Designing a minibinder against nucleoside 2-deoxyribosyltransferase

The starting design is a 70-residue helical minibinder set against nucleoside 2-deoxyribosyltransferase from a Candidatus Sericytochromatia bacterium. Every structure and binding outcome here is a computed prediction, and none is an experimental measurement.

Target sequence: MLKIYLSASISNAPNNAFLAEHFPVADFQVYLPQEIVPDQLNHISFPLHVYQQCVDMMQASDMGLVLFDAFGRDCAWECGWYAARSDKALFAFVESGSIFLRDWMVKGGLDGLVTTNPRLHALCADNPILQHKPVHLISDLAALPQALADAFSQWQAQTLAP

Starting design: HLEYMTIPELLERYDELSARLDELERSGRDESPAGQRERKRLIDQMDDVVYALQDKLTPEEKIRVFPQLR

Co-folded model of the target and the binder:
């Protein structure tokens, strides 16, 4: 069971959910922070409740998956949280070349990225100075779960090997 | 039309698009559904400029240019 925290803006909630639906529940558990429900009867501070539930999901996860094209302000903090830990991976799903170029601090903390965009893949292959981490080209979203599982296994072998 | 633009023209266009995107995001207007559609339109246009630059720049020029794009 691979446990994945999805880091993305909640303004992208329908697309976040659609992406998560591609992950077979037999082999994956995807945490969607947009599914946090307020405790209407006993909650004094909704923001603190949301914060605690997100951190609990991140701590339960094996990896974070940040959706670069749906990058929200909270995503930067969440990416930093993963990058500070040696026992958790941080991977990105990204489709835009210009978005890929913008966020140097977040890119620096990634363990790899996955894209369906062959132009973005070629951009990275031709310009290794922009990205030293693995870049995986997949044909469509149906291939994303297996690509992440394979990338995570490679990451574990390199960083967590006994 | 991007294939007919010079490298300086492409860089100027990228800077113009990037400034419009920054203003959209700085104002908070990007958070609405309409703002998200405008954000996507700007990003798609910026992507087209990035790929036009990729097709025109030499390897040595890419090392200088791409790190400067924001």
């Amino acid at each position: 069971m691979l446990k994945i925290y999805l880091s993305a803006s909640i303004s992208n909630a329908p697309n976040n959910a659609f992406l998560a639906e591609h992950f077979p529940v037999a082999d994956f558990q995807v945490y969607l922070p947009q599914e946090i429900v307020p405790d209407q009867l006993n909650h004094i501070s909704f923001p603190l409740h949301v914060y605690q539930q997100c951190v609990d999901m991140m701590q339960a996860s094996d990896m974070g998956l940040v959706l670069f094209d749906a990058f929200g302000r909270d995503c930067a903090w969440e990416c930093g949280w993963y990058a500070a830990r040696s026992d958790k991976a941080l991977f990105a799903f990204v489709e835009s070349g210009s978005i890929f170029l913008r966020d140097w601090m977040v890119k620096g903390g990634l363990d790899g990225l996955v894209t369906t965009n062959p132009r973005l893949h070629a951009l990275c292959a031709d310009n290794p100075i922009l990205q030293h981490k693995p870049v995986h080209l997949i044909s469509d979203l149906a291939a994303l779960p297996q690509a992440l599982a394979d990338a995570f296994s490679q990451w574990q072998a390199q960083t967590l090997a006994p | 039309h991007l294939e007919y633009m010079t490298i300086p023209e492409l860089l100027e266009r990228y800077d113009e698009l990037s400034a419009r995107l920054d203003e959209l995001e700085r104002s908070g207007r990007d958070e609405s559904p309409a703002g998200q559609r405008e954000r996507k339109r700007l990003i798609d246009q910026m992507d087209d400029v990035v790929y036009a630059l990729q097709d025109k720049l030499t390897p040595e020029e890419k090392i200088r240019v791409f790190p400067q794009l924001r």

The binder's second helix lies across the target, with I43, M46 and V50 resting on a patch formed by the target's S98, I99, L101 and L123. On the same helix, R39, D47, Y51 and Q54 make hydrogen bonds, and D55 forms a salt bridge with the target's R119. From the first helix, D22 and E25 pair with the target's R102, while the third helix and tail reach the target's L101, W104, N127 and neighbors. Each round mutates the best design so far.

1. Do D47→L, V50→M and K62→Q improve the fit to the target? No, predicted binding is far worse, with no reliable pose. The binder's D47 hydrogen-bonds to the target's S96, S98 and the backbone of G97, which leucine's side chain cannot do. That is a plausible cause, though V50's packing and K62's contact with the target's N127 are also altered.

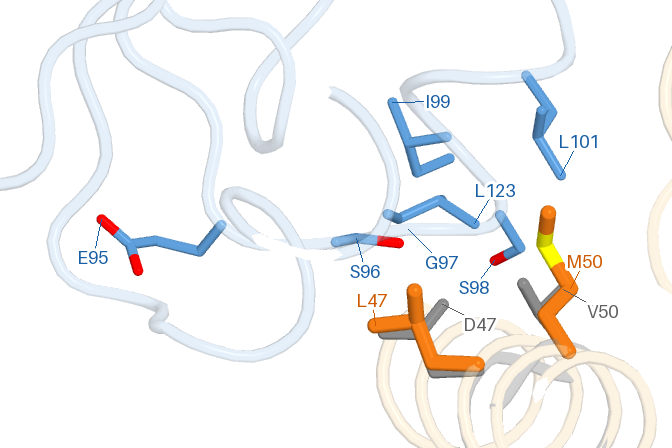
D47→L and V50→M laid onto the earlier pose near the target's S96, G97, S98 and L101, with old side chains gray, new ones orange and target residues blue. Throughout, dashed lines are the polar contacts of just the one model drawn; the description keeps to bonds found in a majority of the models.

2. How do I43→F, D55→N and P67→V change predicted affinity? They lower it sharply, leaving the placement uncertain. The binder's I43 packs against the target's I99, where a rigid ring may not fit. Asparagine lacks the charge that pairs D55 with the target's R119, and valine loosens the backbone where P67 meets the target's W104.

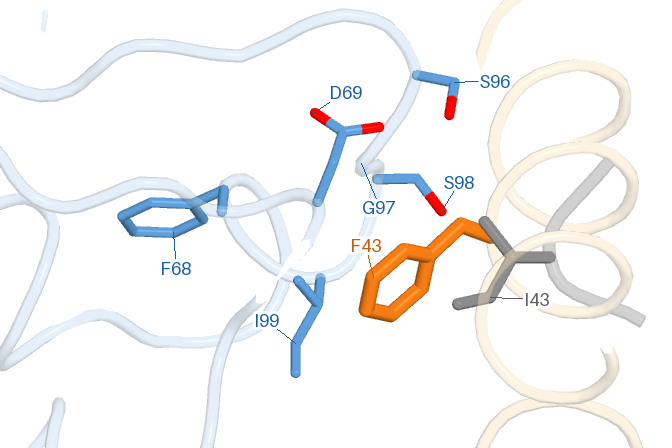
I43→F beside the target's F68, D69, S98 and I99.

3. Where does the variant with E31→Q, Y51→Q and P67→L land relative to the best design so far? Far below it in predicted binding, without a dependable pose. The binder's E31 only grazes the target, but Y51 hydrogen-bonds to the target's N117 and G97 backbone while lying against R119. Glutamine probably cannot match that reach and flat surface, and P67 is lost too.

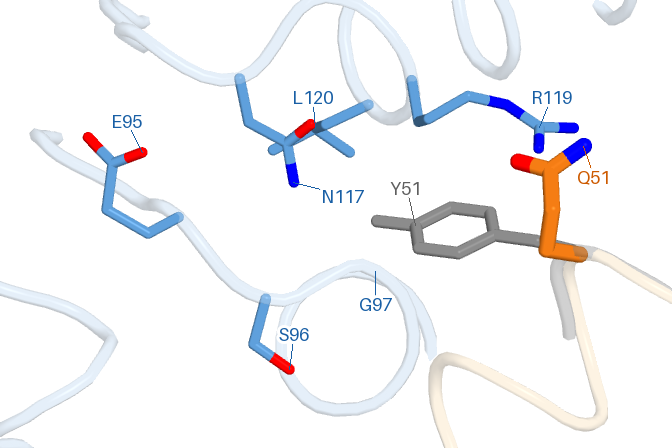
Y51→Q laid onto the earlier pose near the target's G97, N117 and R119.

4. Do S18→Q, V50→L and R70→Q make a better match for the target? Yes, predicted binding improves, and all three are carried forward. The binder's L50 packs on the target's G97 and L101, where valine touched S98, L101 and L123. Q70 trades a backbone hydrogen bond to the target's R102 for packing and a hydrogen bond with W104, while Q18 newly brushes R102. Elsewhere, the binder's Y14 settles on the target's S98, and Q54 and F66 give up some packing. Leucine's longer reach may help, but the credit cannot be divided.

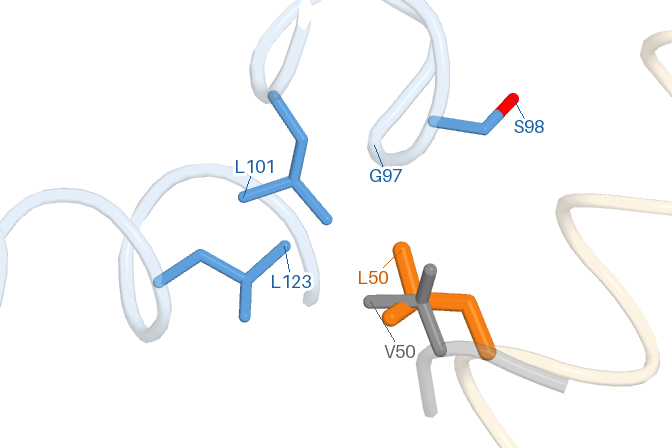
V50→L among the target's G97, S98, L101 and L123.

5. What do R39→Q and L50→M do to predicted affinity? They reduce it greatly, and no convincing pose emerges. The shorter glutamine may not reach the backbone of the target's D69, which the binder's R39 hydrogen-bonds to. Methionine stays hydrophobic but is more flexible than leucine, and may sit less firmly on the target's G97 and L101.

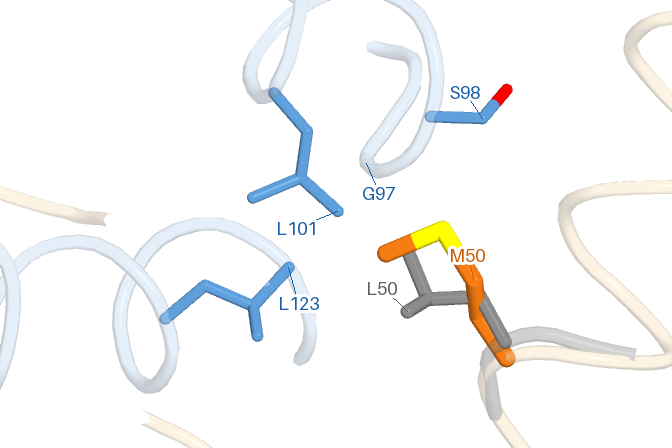
L50→M laid onto the earlier pose beside the target's G97, S98, L101 and L123.

6. Where do I43→L, L50→Q and L69→K place the design? Far below the best design so far in predicted binding, with its position unresolved. The binder's L50 and L69 both cover the target's L101, so an amide and a charge there probably make poor partners. The branching of residue 43, against the target's I99, also changes.

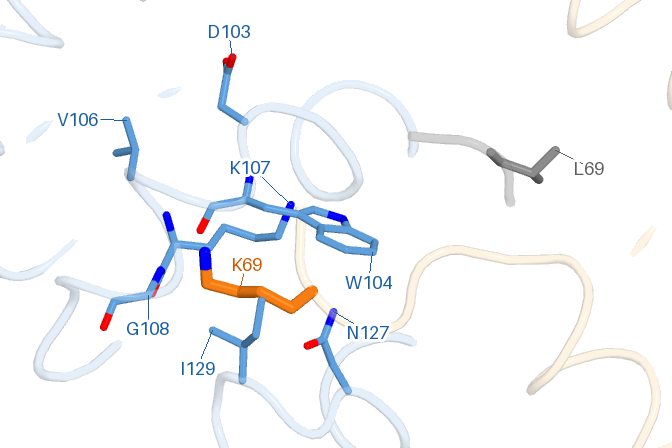
L69→K laid onto the earlier pose near the target's D103, W104, K107 and I129.

7. Do Y14→K, D22→V and D55→S improve complementarity? No, modelled binding worsens greatly, and the pose is unreliable. The binder loses the ring that rests on the target's S98, along with acids that pair with the target's R102 and R119. The shift toward positive charge probably suits these arginines badly.

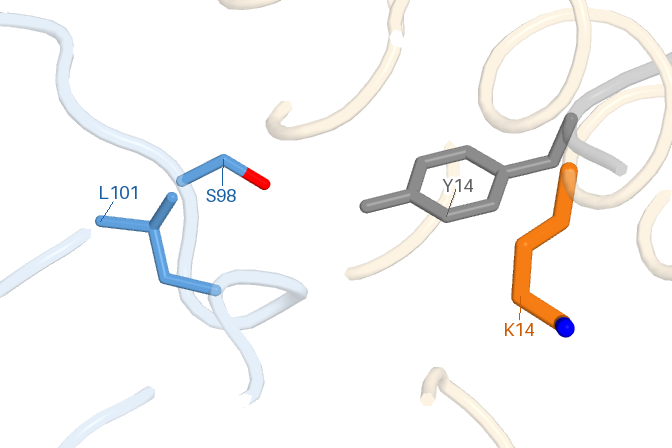
Y14→K beside the target's S98 and L101.

8. How do Y51→N and L69→F affect predicted affinity? It falls steeply, with no trustworthy placement. Asparagine is probably too short to span the target's G97, N117 and R119 as the binder's Y51 does. Phenylalanine keeps position 69 hydrophobic but may be too bulky against the target's L101.

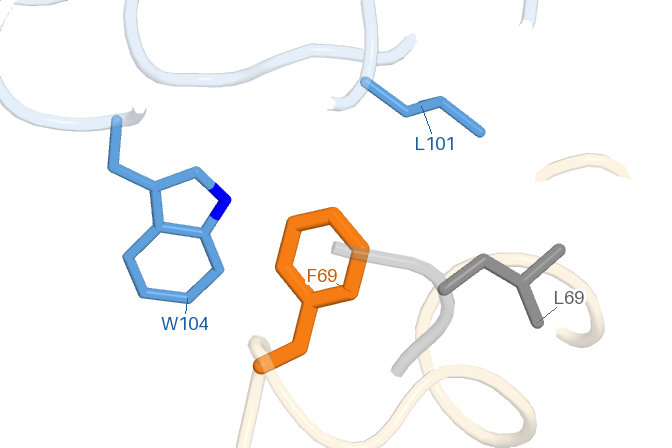
L69→F laid onto the earlier pose beside the target's L101 and W104.

9. Where does the D47→N and L50→K variant stand? Far below the best design so far in predicted binding, and without a settled pose. Asparagine resembles the binder's D47 in size, but swaps an accepting oxygen for a donor group beside the target's S96 and S98. Lysine brings a charge to the nonpolar contact with the target's L101. Either could be costly.

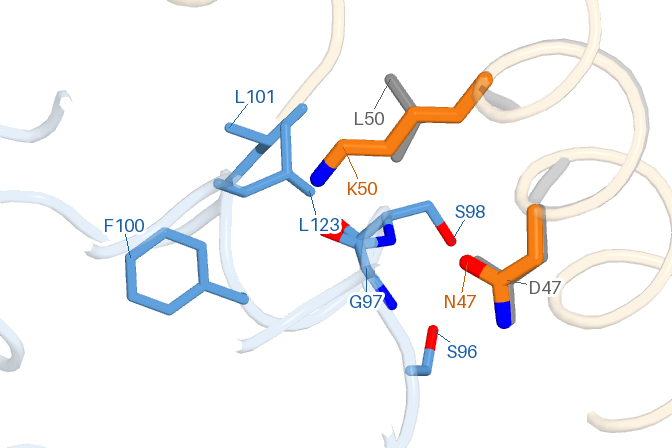
D47→N and L50→K laid onto the earlier pose near the target's S96, G97, S98 and L101.

10. Do Y14→F, E31→K and L50→F improve the interface? No, predicted binding worsens, although a pose holds. The binder's F14 adds the target's L101 to its contact with S98, F50 adds L123 to G97 and L101, and K31 just skims S11. The binder's F66 shifts from the target's L123 to L101, and Q68 gains packing. However, Y51 and Q54 lose their hydrogen bonds to the backbone of the target's G97 and R119. The larger ring at 50 may displace these neighbors.

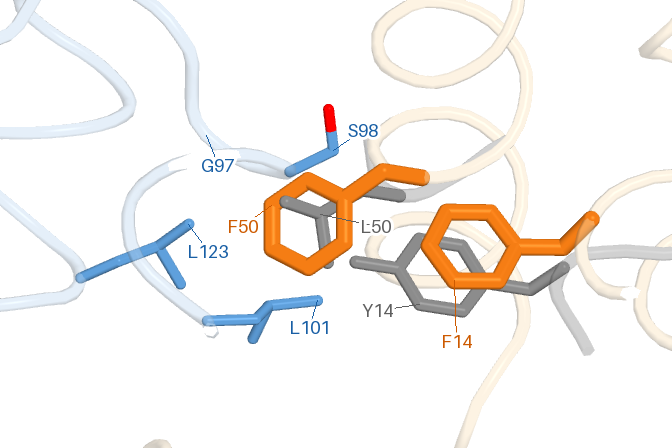
L50→F and Y14→F around the target's G97, S98, L101 and L123.

11. How do R39→F and L69→I change expected affinity? They cut it heavily, leaving no credible pose. Phenylalanine cannot supply the hydrogen bond from the binder's R39 to the backbone of the target's D69. Isoleucine in the binder's tail is a subtler change, reshaping the contact with the target's L101.

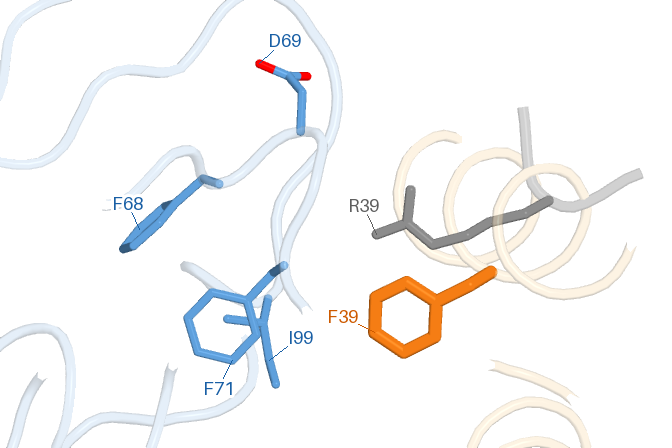
R39→F near the target's F68, D69, F71 and I99.

12. Where do Y51→E and Q70→N leave the design? Far below the best design so far in predicted binding, with the placement in doubt. Glutamate might seem to suit the target's R119, but it lacks the ring and donor hydroxyl of the binder's Y51. Shortening the binder's Q70 may also withdraw it from the target's W104.

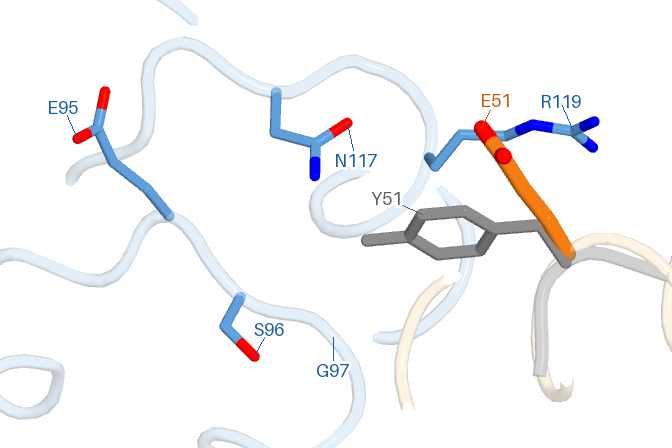
Y51→E laid onto the earlier pose near the target's E95, G97, N117 and R119.

13. Do E31→Y, Q36→R and Q70→R improve the fit? No, predicted binding is much worse, and no firm pose appears. The binder's E31 has no steady contact and Q36 only brushes the target's S11, so their old contacts explain little. Larger residues may crowd that edge, while restoring the original R70 removes the glutamine that meets the target's W104.

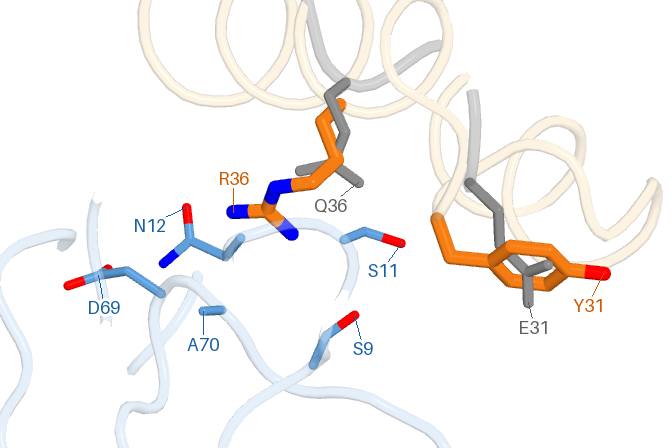
E31→Y and Q36→R laid onto the earlier pose near the target's S9, S11 and N12.

14. What do L50→I and D55→E do to predicted affinity? They lower it greatly, though a pose remains. The binder's I50 adds the target's S98 and L123 to leucine's contacts, but E55 loses the salt bridge to the target's R119 despite keeping its charge. The binder's Y51 and Q54 also lose their bonds to the target's backbone, as Q54 turns to the target's D126 and N127 and K62 packs on N127. Precise polar geometry seems to matter more than extra packing.

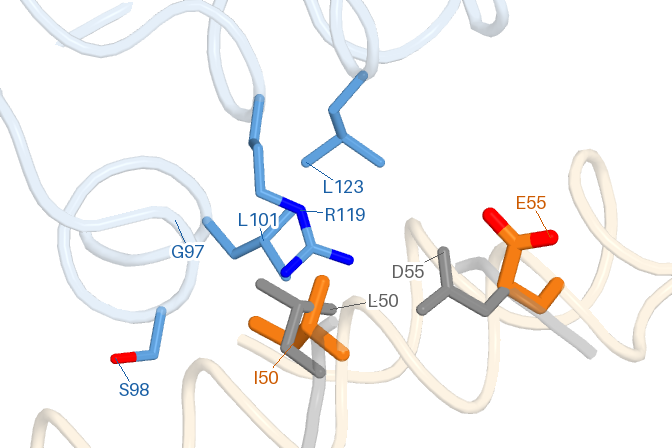
L50→I and D55→E with the target's G97, L101, R119 and L123.

15. Where does the I43→R and D55→G variant fall? Far below the best design so far in predicted binding, with no dependable placement. Arginine puts a charge against the target's hydrophobic I99, where the binder's I43 packs. Glycine removes the salt bridge to the target's R119 and may weaken the binder's second helix.

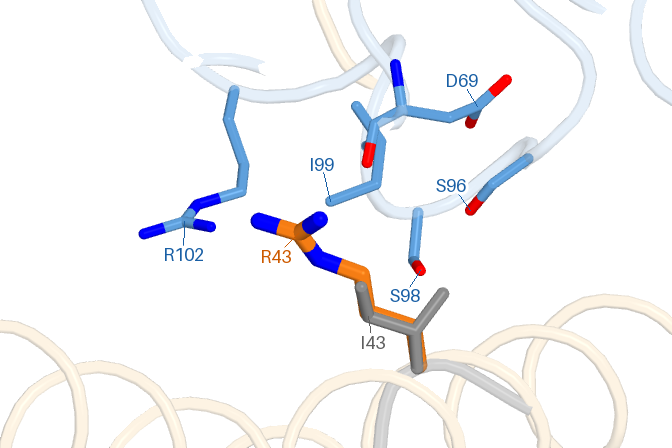
I43→R laid onto the earlier pose near the target's D69, I99 and R102.

16. Do D22→Y, Q36→E and L50→S suit the target better? No, computed binding is far worse, and the pose is uncertain. The binder gives up D22's salt bridge to the target's R102, and serine is probably too small and polar to cover the target's G97 and L101. Q36 has only a glancing contact to lose, with the target's S11.

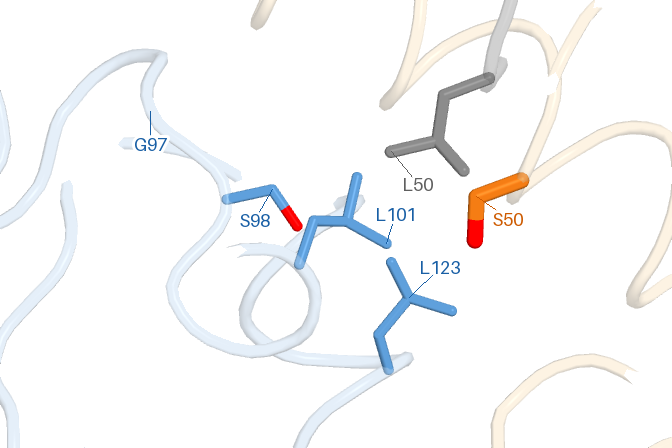
L50→S beside the target's G97, S98, L101 and L123.

17. How do E31→A and Q68→N change predicted affinity? They raise it, and both are carried forward. These binder loop positions have no steady contact with the target before or after, so the contacts do not explain the gain. An effect on the loops' own shape is possible.

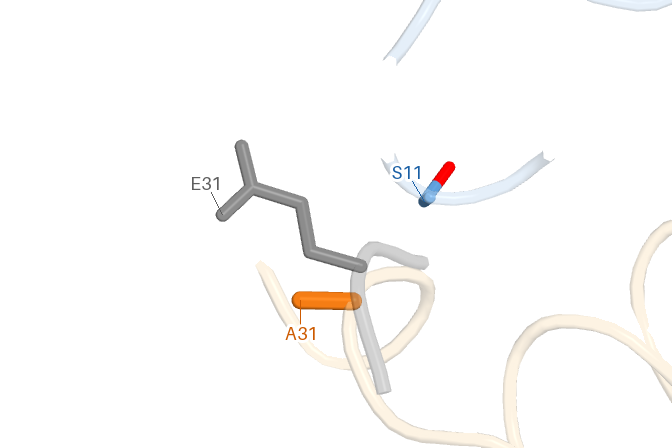
E31→A near the target's S11.

18. Where do D47→N and D55→Q put the design? Far below the best design so far in predicted binding, with no reliable pose. Both binder acids become neutral amides, altering the hydrogen bonds to the target's S96 and S98 and removing the salt bridge to R119. Polarity alone seems insufficient for at least one of these positions.

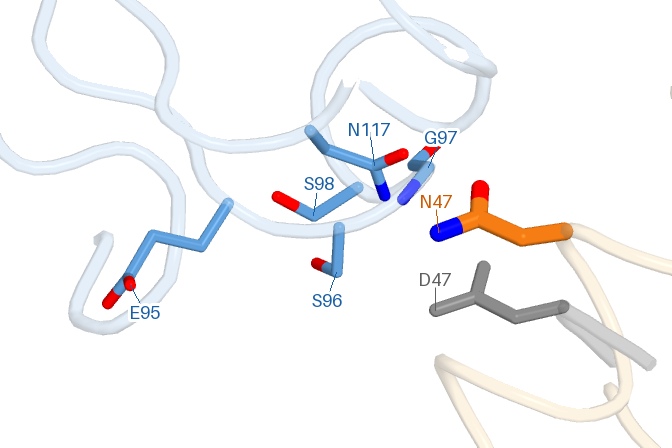
D47→N beside the target's S96, G97, S98 and N117.

19. Do E25→M, Q54→I and K62→G improve complementarity? No, predicted binding drops sharply, and the placement is unclear. The binder's E25 pairs with the target's R102, Q54 hydrogen-bonds to the backbone of R119, and K62 now forms a salt bridge with D126. None of the new side chains can make these polar links, which probably accounts for the loss.

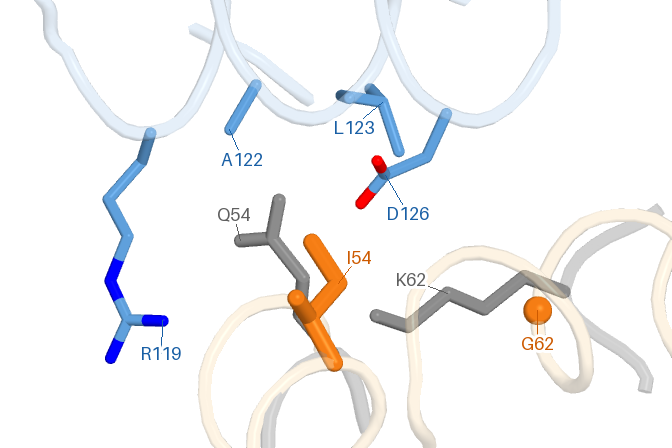
Q54→I and K62→G laid onto the earlier pose near the target's R119, L123 and D126.

The best design overall comes from round 17 and carries S18→Q, E31→A, V50→L, Q68→N and R70→Q. Its predicted binding is far better than the starting design's, and its interface is modelled with confidence.

Final design: HLEYMTIPELLERYDELQARLDELERSGRDASPAGQRERKRLIDQMDDVLYALQDKLTPEEKIRVFPNLQ

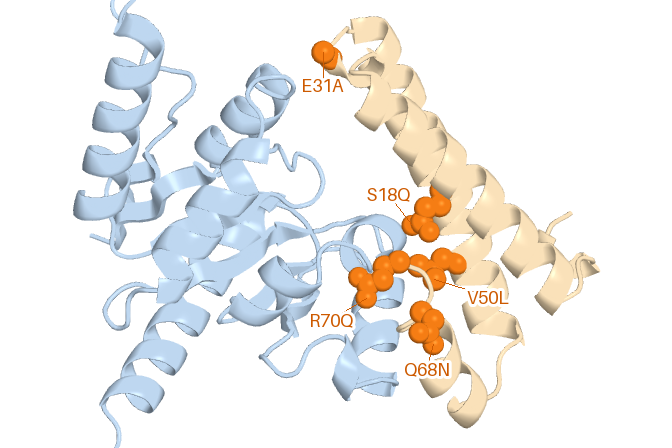
The whole final complex, with the target pale blue, the binder pale orange and side chains that differ from the start as orange spheres.

What does this target want from a binder? Mutations always come in groups, so each preference is an inference. The predictions favor a hydrophobic core of moderate size, with the binder's I43 on the target's I99, L50 on G97 and L101, L69 on L101, F66 on L123, and Y14 and M46 on S98. Beside that core, they favor aspartate at binder position 47 for the target's S96 and S98, and tyrosine at 51 for G97, N117 and R119.

Around the rim, they favor complementary charges: the binder's D22 and E25 for the target's R102, D55 for R119, and K62 for D126. The binder's R39 and Q54 supply hydrogen bonds to the target's backbone. Glutamine at 70 accompanies a gain, but its contact with the target's W104 does not persist in the final model, where P67 rests on the target's N127 and I129.

The predictions disfavor polar or charged side chains in the core, neutralizing the interface acids, and added packing that comes at the cost of the backbone hydrogen bonds. Even swaps as mild as D47→N, D55→E and L50→I appear only in variants predicted to bind far worse.